This site on a bacterial DUF6883 domain-containing protein poses a mixed chemical problem. Its strands and loops expose valine, leucine and tyrosine side chains among charges of both signs, so an antibody Fv must cover nonpolar surface while accommodating acidic and basic groups.

Target sequence: MGFLVPRSKLTEYLLNPRHPEGGSKARFFLSRGFPVDAPEVLEAALLAHAQAAQEVQRRPGLYGDGEVLVLRGPLVCPTGPVLLQSVWYRGEGEDTFRLVTAYPWREK

Starting Fv: VH: QVQLVQSGAEVKKPGSSVKVSCKASGYIDPDLITHWVRQAPGQGLEWMGIIIPALGKIYYNQRFKGRVTITADESTSTAYMELSSLRSEDTAVYYCARQHLLTDEIQYWGQGTLVTVSS VL: DIVMTQTPLSLSVTPGQPASISCRSSQSLVKSNGDLLLHWYLQKPGQSPQLLIYKASNRYSGVPDRFSGSGSGTDFTLKISRVEAEDVGVYYCMQIKRNPPTFGQGTKLEIK

The two are predicted to dock like this:
Amino acid sequence: MGFLVPRSKLTEYLLNPRHPEGGSKARFFLSRGFPVDAPEVLEAALLAHAQAAQEVQRRPGLYGDGEVLVLRGPLVCPTGPVLLQSVWYRGEGEDTFRLVTAYPWREK
Amino acid sequence: QVQLVQSGAEVKKPGSSVKVSCKASGYIDPDLITHWVRQAPGQGLEWMGIIIPALGKIYYNQRFKGRVTITADESTSTAYMELSSLRSEDTAVYYCARQHLLTDEIQYWGQGTLVTVSS
Amino acid sequence: DIVMTQTPLSLSVTPGQPASISCRSSQSLVKSNGDLLLHWYLQKPGQSPQLLIYKASNRYSGVPDRFSGSGSGTDFTLKISRVEAEDVGVYYCMQIKRNPPTFGQGTKLEIK
């Protein structure tokens, strides 16, 4: 199963602290030690997470438009591992899941 | 509990436009899907469109294509629906409703916004 | 558009008695994974709609177990085993399989 992290998702979203207000995903990833100027470090960590994570949910996209995959498992950060939930999307006729979003997960 | 709070009632003239806002109060999951649904007085529910910011997708009911514009501002957890070229038939209560990206059903509804179109 | 047809359009029920509402779709609501993309909502007088049943048969959190849903393909039923005064309102089925999502006409439930 193939996974892809779009470069724009890394540079414009997950490592961009000027993207969305408080509790932002970028602030989380930066606080875990991921460098802004080397986005390939976060990319590699997210791909490794995707290969090792547990599938939590799999569902078709709205109106049958592709497939949504939810994974949960460790993300190895520069500051140590954290539990991550990630959401991936594969469009109709595509071979790979591309990252939609990712955020820390806390088990209750 | 999540609440969806909509902008207040409006009285509009035919040919004008209205923009209704819908803001979540309280914490909700970051990947929300926003539906817009209307209900004319004494009538049933009519779906107008949906925005899914996380997927970069917007779907409209073709009945409203060209007259409805749906947008979202993720930084304020606010969705907007603008309906242009208003007619008296557009008099209705307009609901926003939200669904988590990972579910198949609408779970939360706003209080509704009455839009009255009269000359 | 998928047409959703509810029957009856109106019910008057003695408290404690059962009620049954039918919803028929003009096309199959079965998703490729087997899910039935049919949901039931209740709109109590003066209120916004609220979710009762999702994916044909799953009760939403907080919905009493006297509500149940069933169906397959194009034919769906909402049942209330014993109607209570708080159940008054208009019941809508909704499909979300195809754009545009569509609602049934509504079934008004009253207590006599």

All structures and outcomes are computed predictions, untested by experiment. Numbering runs sequentially along each chain, and residues without a chain label belong to the target. Each trial modifies the working design, the best variant so far.

## Trial 1: CDR-L1

Light-chain K31N scores above the starting Fv and becomes the working design. The lysine rests against Pro60 but brings its positive charge close to Arg59, whereas the neutral asparagine only grazes Pro60. Relief of repulsion probably outweighs the lost packing.

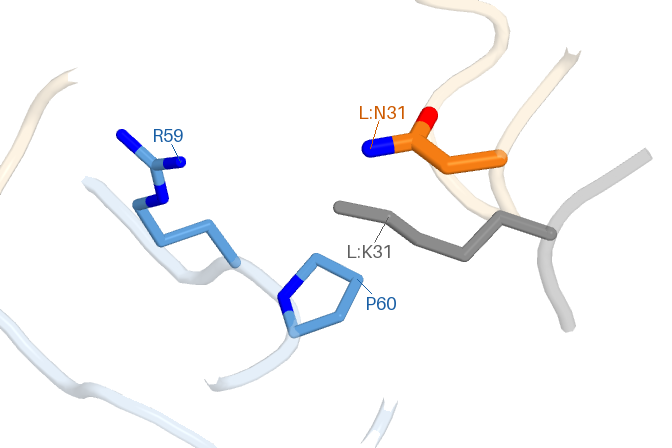
Light-chain K31N near Arg59 and Pro60, with the old side chain gray, the new one orange and target residues blue. In every panel, a dashed line is a polar contact in that particular model; only those that persist from model to model count as bonds in the text.

## Trial 2: CDR-H1, L1 and L3

Heavy-chain D29S with light-chain N33D and P101L scores below the working design. Serine gives up a salt bridge to Lys25, and the new aspartate loses contact with Pro60, while leucine keeps the proline's contact with Tyr63. Either loss could contribute.

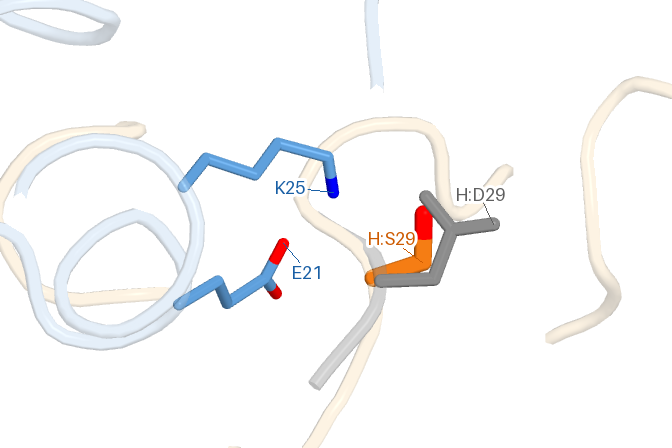
Heavy-chain D29S beside target Glu21 and Lys25.

## Trial 3: CDR-L1 and L3

The light-chain pair N33E and N99Y scores below the working design. Glutamate lies against Arg59 instead of Pro60, without forming a salt bridge, and tyrosine still meets Tyr63. The cost may be indirect, since CDR-H2 loses packing against Asp65, Tyr89 and Val100.

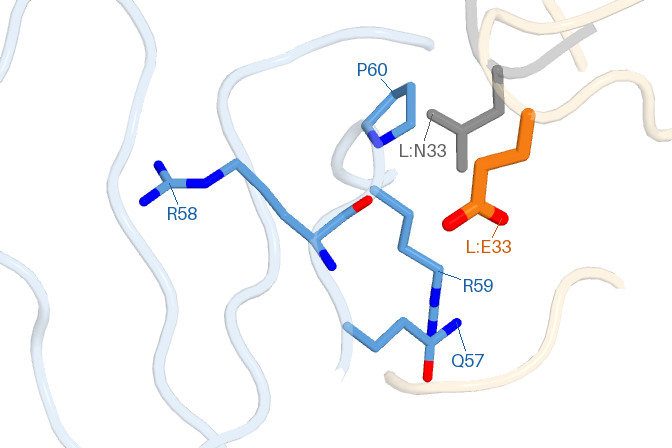
Light-chain N33E along target Gln57 to Pro60.

## Trial 4: CDR-H2 and L3

With heavy-chain K57F and light-chain N99S, the variant scores below the working design. The lysine pairs with Asp65 and leans on Tyr89, but phenylalanine finds no stable partner. Serine preserves the Tyr63 contact, making the missing salt bridge the likelier cause.

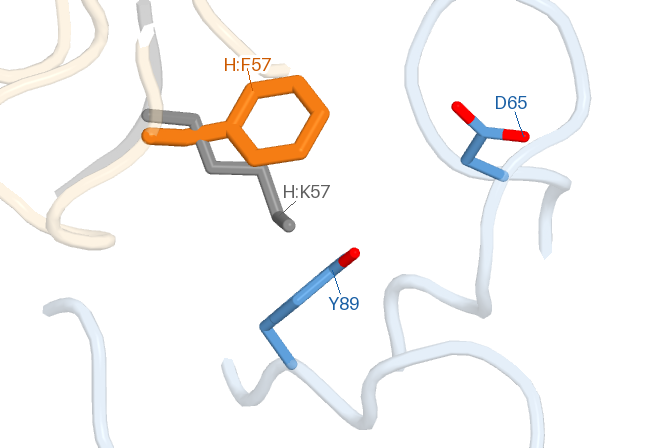
Heavy-chain K57F with target Asp65 and Tyr89.

## Trial 5: CDR-H1 and H2

Together, heavy-chain I28Y, L55Y and K57F score far below the working design. Originally, the isoleucine brushes Glu21, the leucine covers Tyr89 and Val100, and the lysine pairs with Asp65. The variant cannot be placed reliably, so crowding by the rings and loss of the charge pair are only possible explanations.

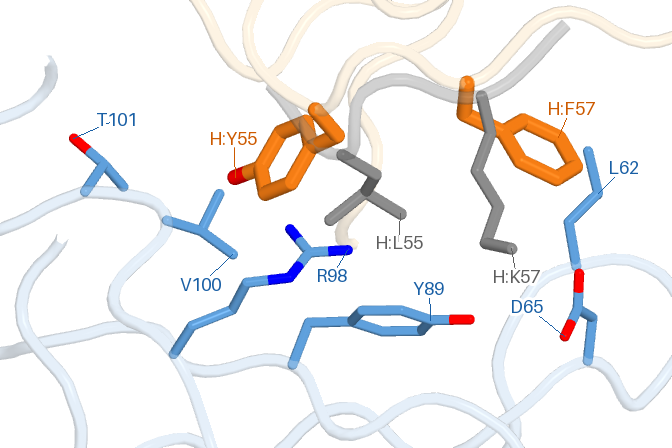
Heavy-chain L55Y and K57F laid onto the working design's pose, near target Asp65, Tyr89 and Val100.

## Trial 6: CDR-H1, H3 and L3

Heavy-chain D29S and D104G plus light-chain N99D score far below the working design. The replacements remove the aspartates that pair with Lys25 and Arg59, and add charge where asparagine meets Tyr63. No dependable binding geometry emerges, plausibly because two salt bridges disappear at once.

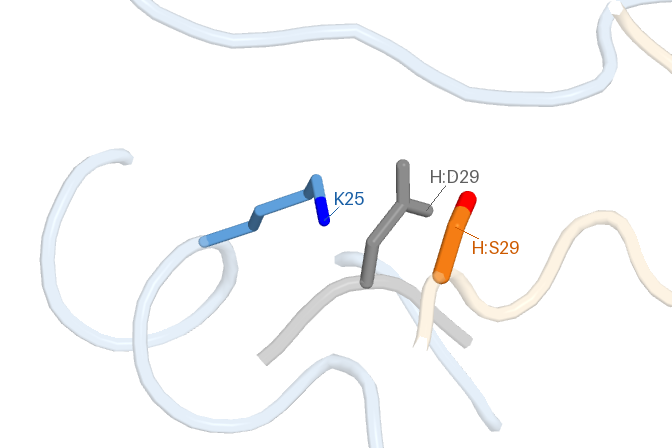
Heavy-chain D29S with target Lys25.

## Trial 7: CDR-L3

A variant carrying light-chain R98I and N99F scores below the working design. Isoleucine, like the arginine, hardly reaches Tyr63, and phenylalanine touches that ring less than the smaller asparagine does. Heavy-chain packing against Tyr89, Val100 and Thr101 also lapses, which a new salt bridge from heavy-chain Asp31 to Lys9 apparently cannot offset.

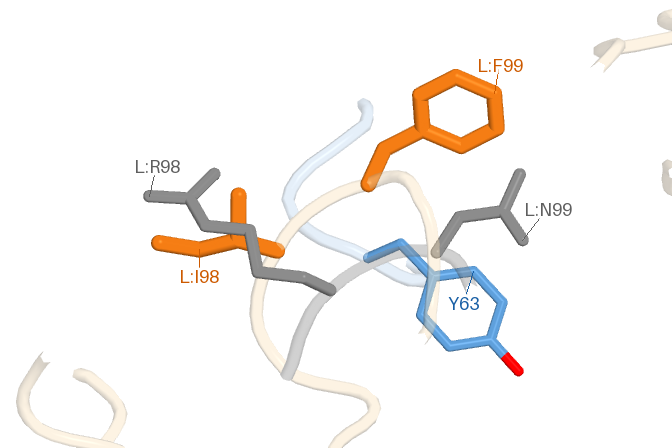
Light-chain R98I and N99F beside target Tyr63.

## Trial 8: CDR-H1, L1 and L3

The combination of heavy-chain D31G with light-chain N33S and I96W scores below the working design. Tryptophan turns a marginal contact into packing against Leu62 and Tyr63, but glycine largely releases Thr101 and serine leaves Pro60. CDR-H2 contacts thin as others form around His19, Glu21 and Lys25, suggesting a shifted fit.

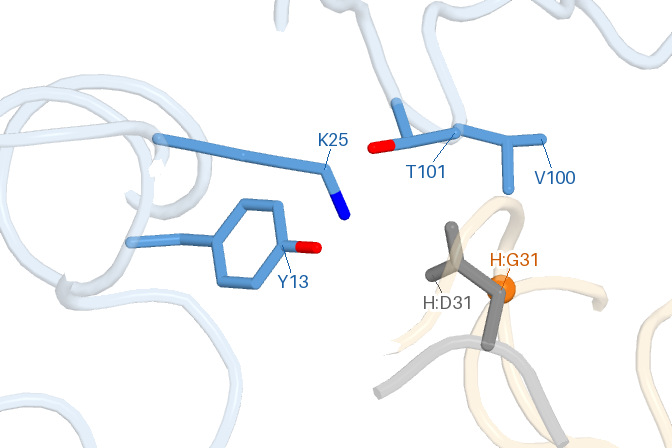
Heavy-chain D31G among target Tyr13, Lys25, Val100 and Thr101.

## Trial 9: CDR-L1 and L3

Light-chain N33E and P101W score far below the working design. The original residues meet Pro60 and Tyr63, respectively, while the variant yields no trustworthy complex. Because N33E permits one in trial 3, suspicion falls on the bulky tryptophan replacing a compact proline.

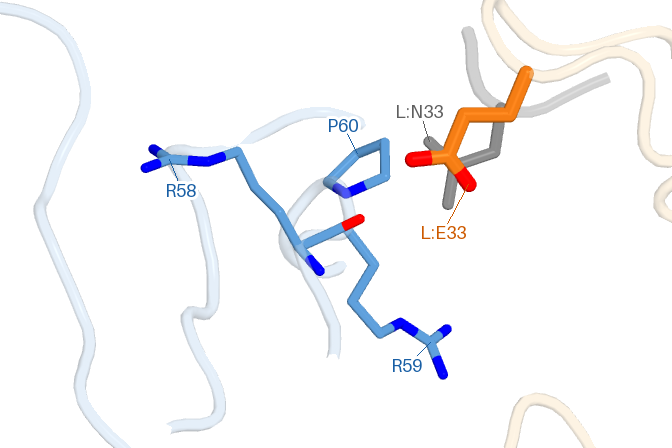
Light-chain N33E laid onto the working design's pose, near target Arg58, Arg59 and Pro60.

## Trial 10: CDR-H1, H3 and L3

Heavy-chain D31Y and L102Q, joined by light-chain N99M, score below the working design. Tyrosine keeps Thr101 and adds Val100 and a hydrogen bond to Lys9, while methionine retains Tyr63. Glutamine makes backbone hydrogen bonds but loses the leucine's packing against Val70 and Val87, a patch probably ill suited to an amide.

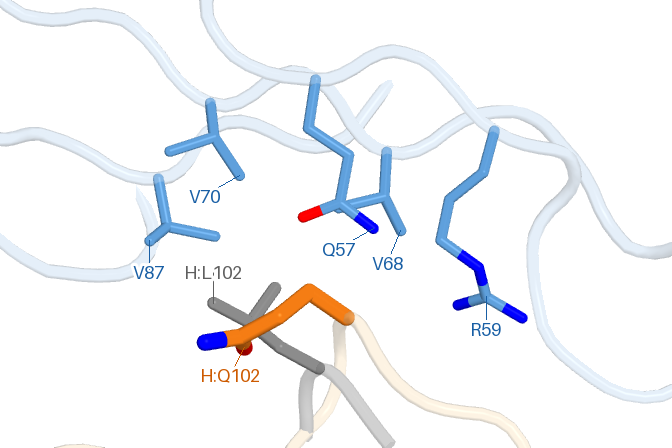
Heavy-chain L102Q with target Gln57, Arg59, Val68, Val70 and Val87.

## Trial 11: CDR-H1 and H3

Heavy-chain D31L and T103K score above the working design, and both are carried forward. Leucine keeps the aspartate's Thr101 contact and also reaches Val87, while lysine preserves the threonine's backbone hydrogen bond to Arg59. Better nonpolar coverage may explain the gain, even though heavy-chain Asp29 loses its salt bridge to Lys25, but neither replacement is tested alone.

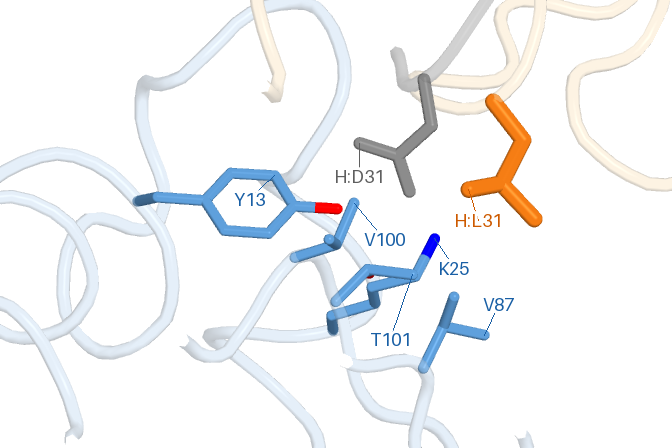
Heavy-chain D31L near target Val87, Val100 and Thr101.

## Trial 12: CDR-H1 and L1

With heavy-chain P30H and L31F and light-chain N31W, the Fv scores below the working design. Histidine exchanges the proline's packing against Tyr13 for several glancing contacts. Phenylalanine retains Val87 and Thr101, and tryptophan gains firmer contact with Pro60. Losing the proline's fit or rigidity may outweigh that addition.

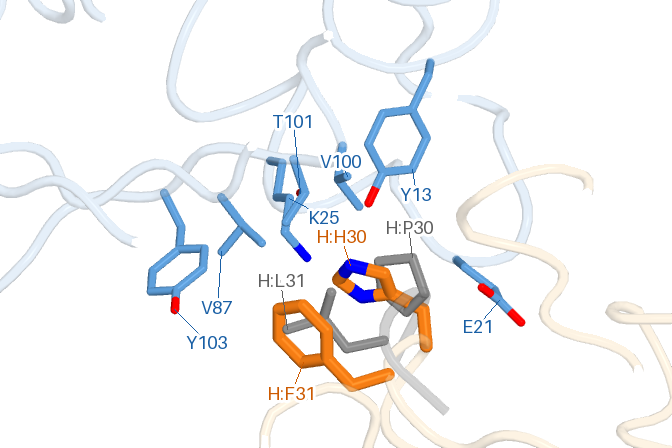
Heavy-chain P30H and L31F near target Tyr13, Val87 and Thr101.

## Trial 13: CDR-H1 and H3

The heavy-chain set I28N, L101F and D104G scores below the working design. Asparagine adds a hydrogen bond to Glu21, and phenylalanine gains Val68 and a backbone hydrogen bond to Arg59. Glycine, however, forfeits the Arg59 salt bridge, a likely cost alongside reduced leucine packing against Val70 and Val87.

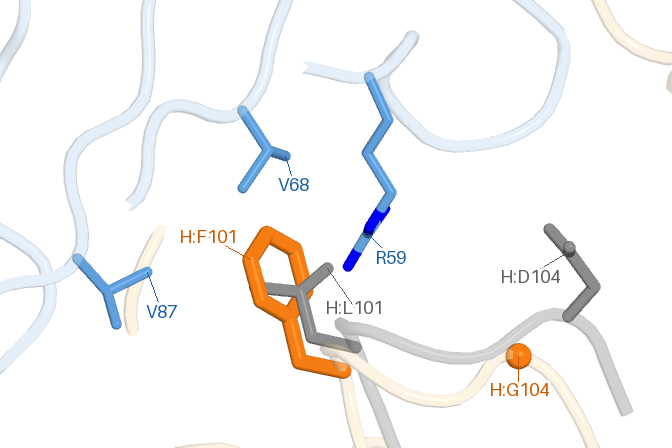
Heavy-chain L101F and D104G with target Arg59, Val68 and Val87.

## Trial 14: CDR-H2 and H3

Heavy-chain Y59L paired with L102F scores far below the working design. The new leucine still meets Tyr63 but loses the tyrosine's hydrogen bond and packing with Asp65. Phenylalanine keeps Val70 and the backbone bond to Arg59, yet trades Val87 for Val68. Disturbing both regions may explain the large drop.

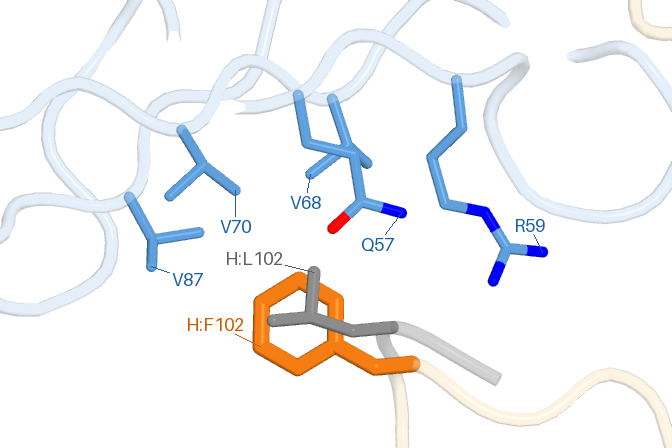
Heavy-chain L102F among target Arg59, Val68, Val70 and Val87.

## Trial 15: CDR-H1 and L1

A variant with heavy-chain L31G and light-chain N33F scores below the working design. Glycine has no side chain to cover Val87 and Thr101, and phenylalanine merely maintains the asparagine's Pro60 contact. The uncovered surface is the more likely penalty.

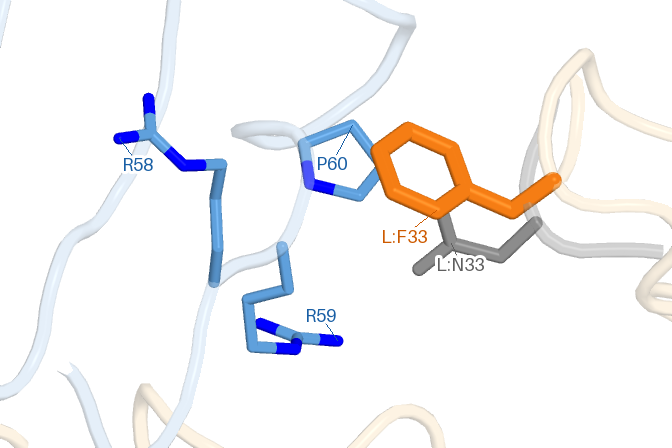
Light-chain N33F beside target Arg58, Arg59 and Pro60.

## Trial 16: CDR-H1, L1 and L3

Heavy-chain L32R with light-chain N33I and K97V scores above the working design, and all three are kept. Arginine forms a salt bridge with Glu21 where leucine has no lasting contact. Isoleucine extends the Pro60 packing to Arg59, while valine, like the lysine, only skims Tyr63. The charge pair and broader packing both plausibly help, though their effects cannot be separated.

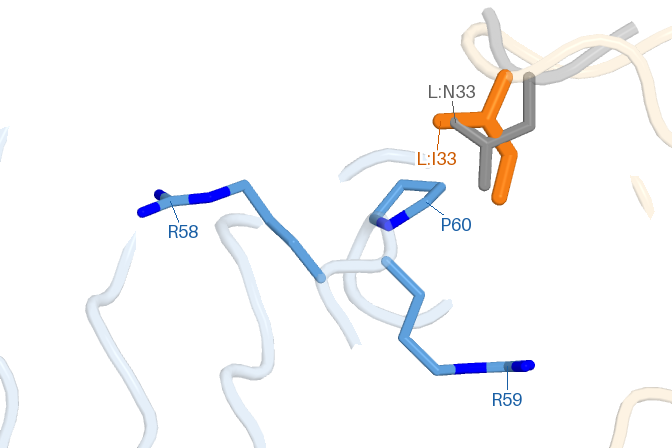
Light-chain N33I beside target Arg58, Arg59 and Pro60.

## Trial 17: CDR-H1 and L3

Together, heavy-chain R32Y and light-chain N99R score below the working design. Tyrosine loses the Glu21 salt bridge and finds no substitute, while the new arginine meets Tyr63 as asparagine does. This fits a useful role for the charge pair, although packing also declines elsewhere.

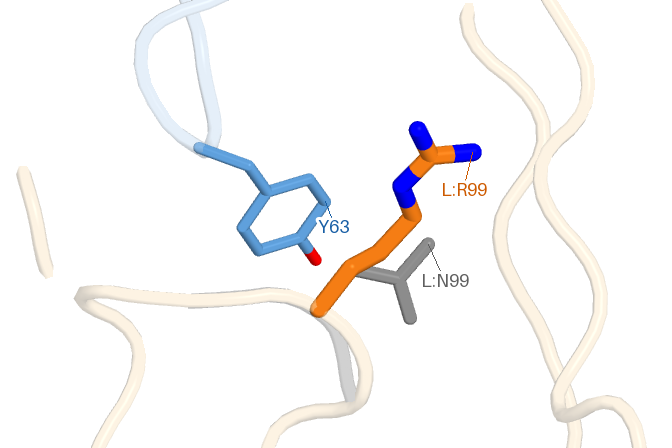
Light-chain N99R with target Tyr63.

## Trial 18: CDR-H3

On its own, heavy-chain L101W scores far below the working design. Leucine sits against Val68, whereas tryptophan reaches Val70 and Val87 and makes a backbone hydrogen bond to Arg59. Heavy-chain Leu102 loses Val70 and heavy-chain Leu31 loses Val87, suggesting that the large ring displaces well-fitted neighbors.

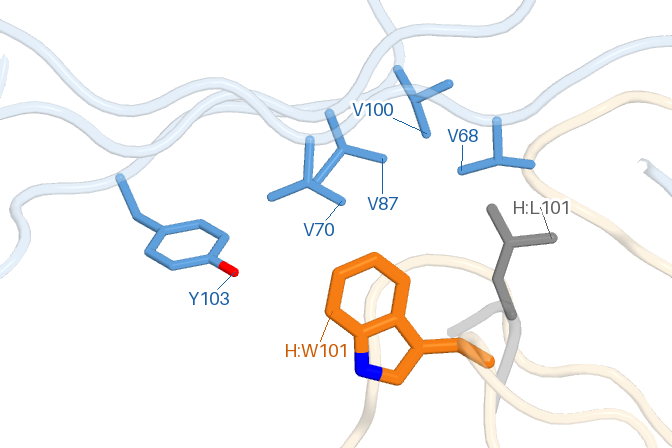
Heavy-chain L101W among target Val68, Val70 and Val87.

## What the predictions favor

The best design comes from trial 16 and scores far above the start, with a confidently predicted interface. It carries heavy-chain D31L, L32R and T103K and light-chain K31N, N33I and K97V.

Final Fv: VH: QVQLVQSGAEVKKPGSSVKVSCKASGYIDPLRITHWVRQAPGQGLEWMGIIIPALGKIYYNQRFKGRVTITADESTSTAYMELSSLRSEDTAVYYCARQHLLKDEIQYWGQGTLVTVSS VL: DIVMTQTPLSLSVTPGQPASISCRSSQSLVNSIGDLLLHWYLQKPGQSPQLLIYKASNRYSGVPDRFSGSGSGTDFTLKISRVEAEDVGVYYCMQIVRNPPTFGQGTKLEIK

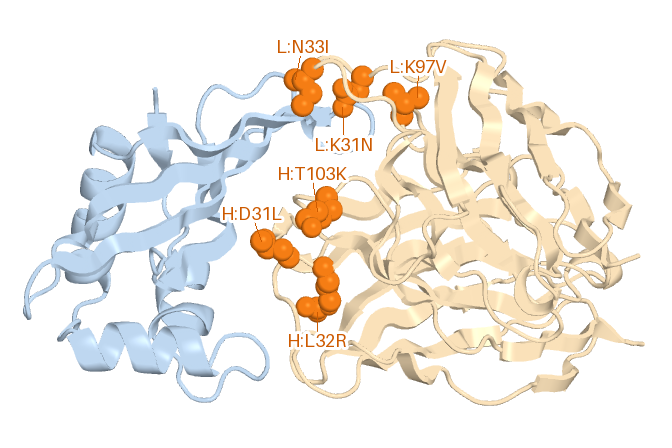
The final complex, with the target pale blue, the binder pale orange and side chains differing from the start as orange spheres.

The predictions favor medium-sized aliphatic side chains over the target's strands. Heavy-chain leucines 31, 55, 101 and 102 cover Val68, Val70, Val87, Tyr89, Val100 and Thr101. Along the neighboring stretch, light-chain Ile33 meets Arg59 and Pro60, while heavy-chain isoleucines 33, 50 and 52 and compact light-chain Asn99 and Pro101 surround Leu62 and Tyr63.

Around this packing, the favored polar groups complement the target: heavy-chain Arg32 pairs with Glu21, heavy-chain Lys57 and Tyr59 engage Asp65, and heavy-chain Asp104 pairs with Arg59, which also hydrogen-bonds to the CDR-H3 backbone.

The clearest things to avoid, each isolated by a single replacement, are lysine at light-chain position 31, close to Arg59, and tryptophan at heavy-chain position 101. The combined replacements suggest, less directly, that predicted binding also suffers when those polar partners are removed or the leucines give way to glycine, an amide or aromatic rings.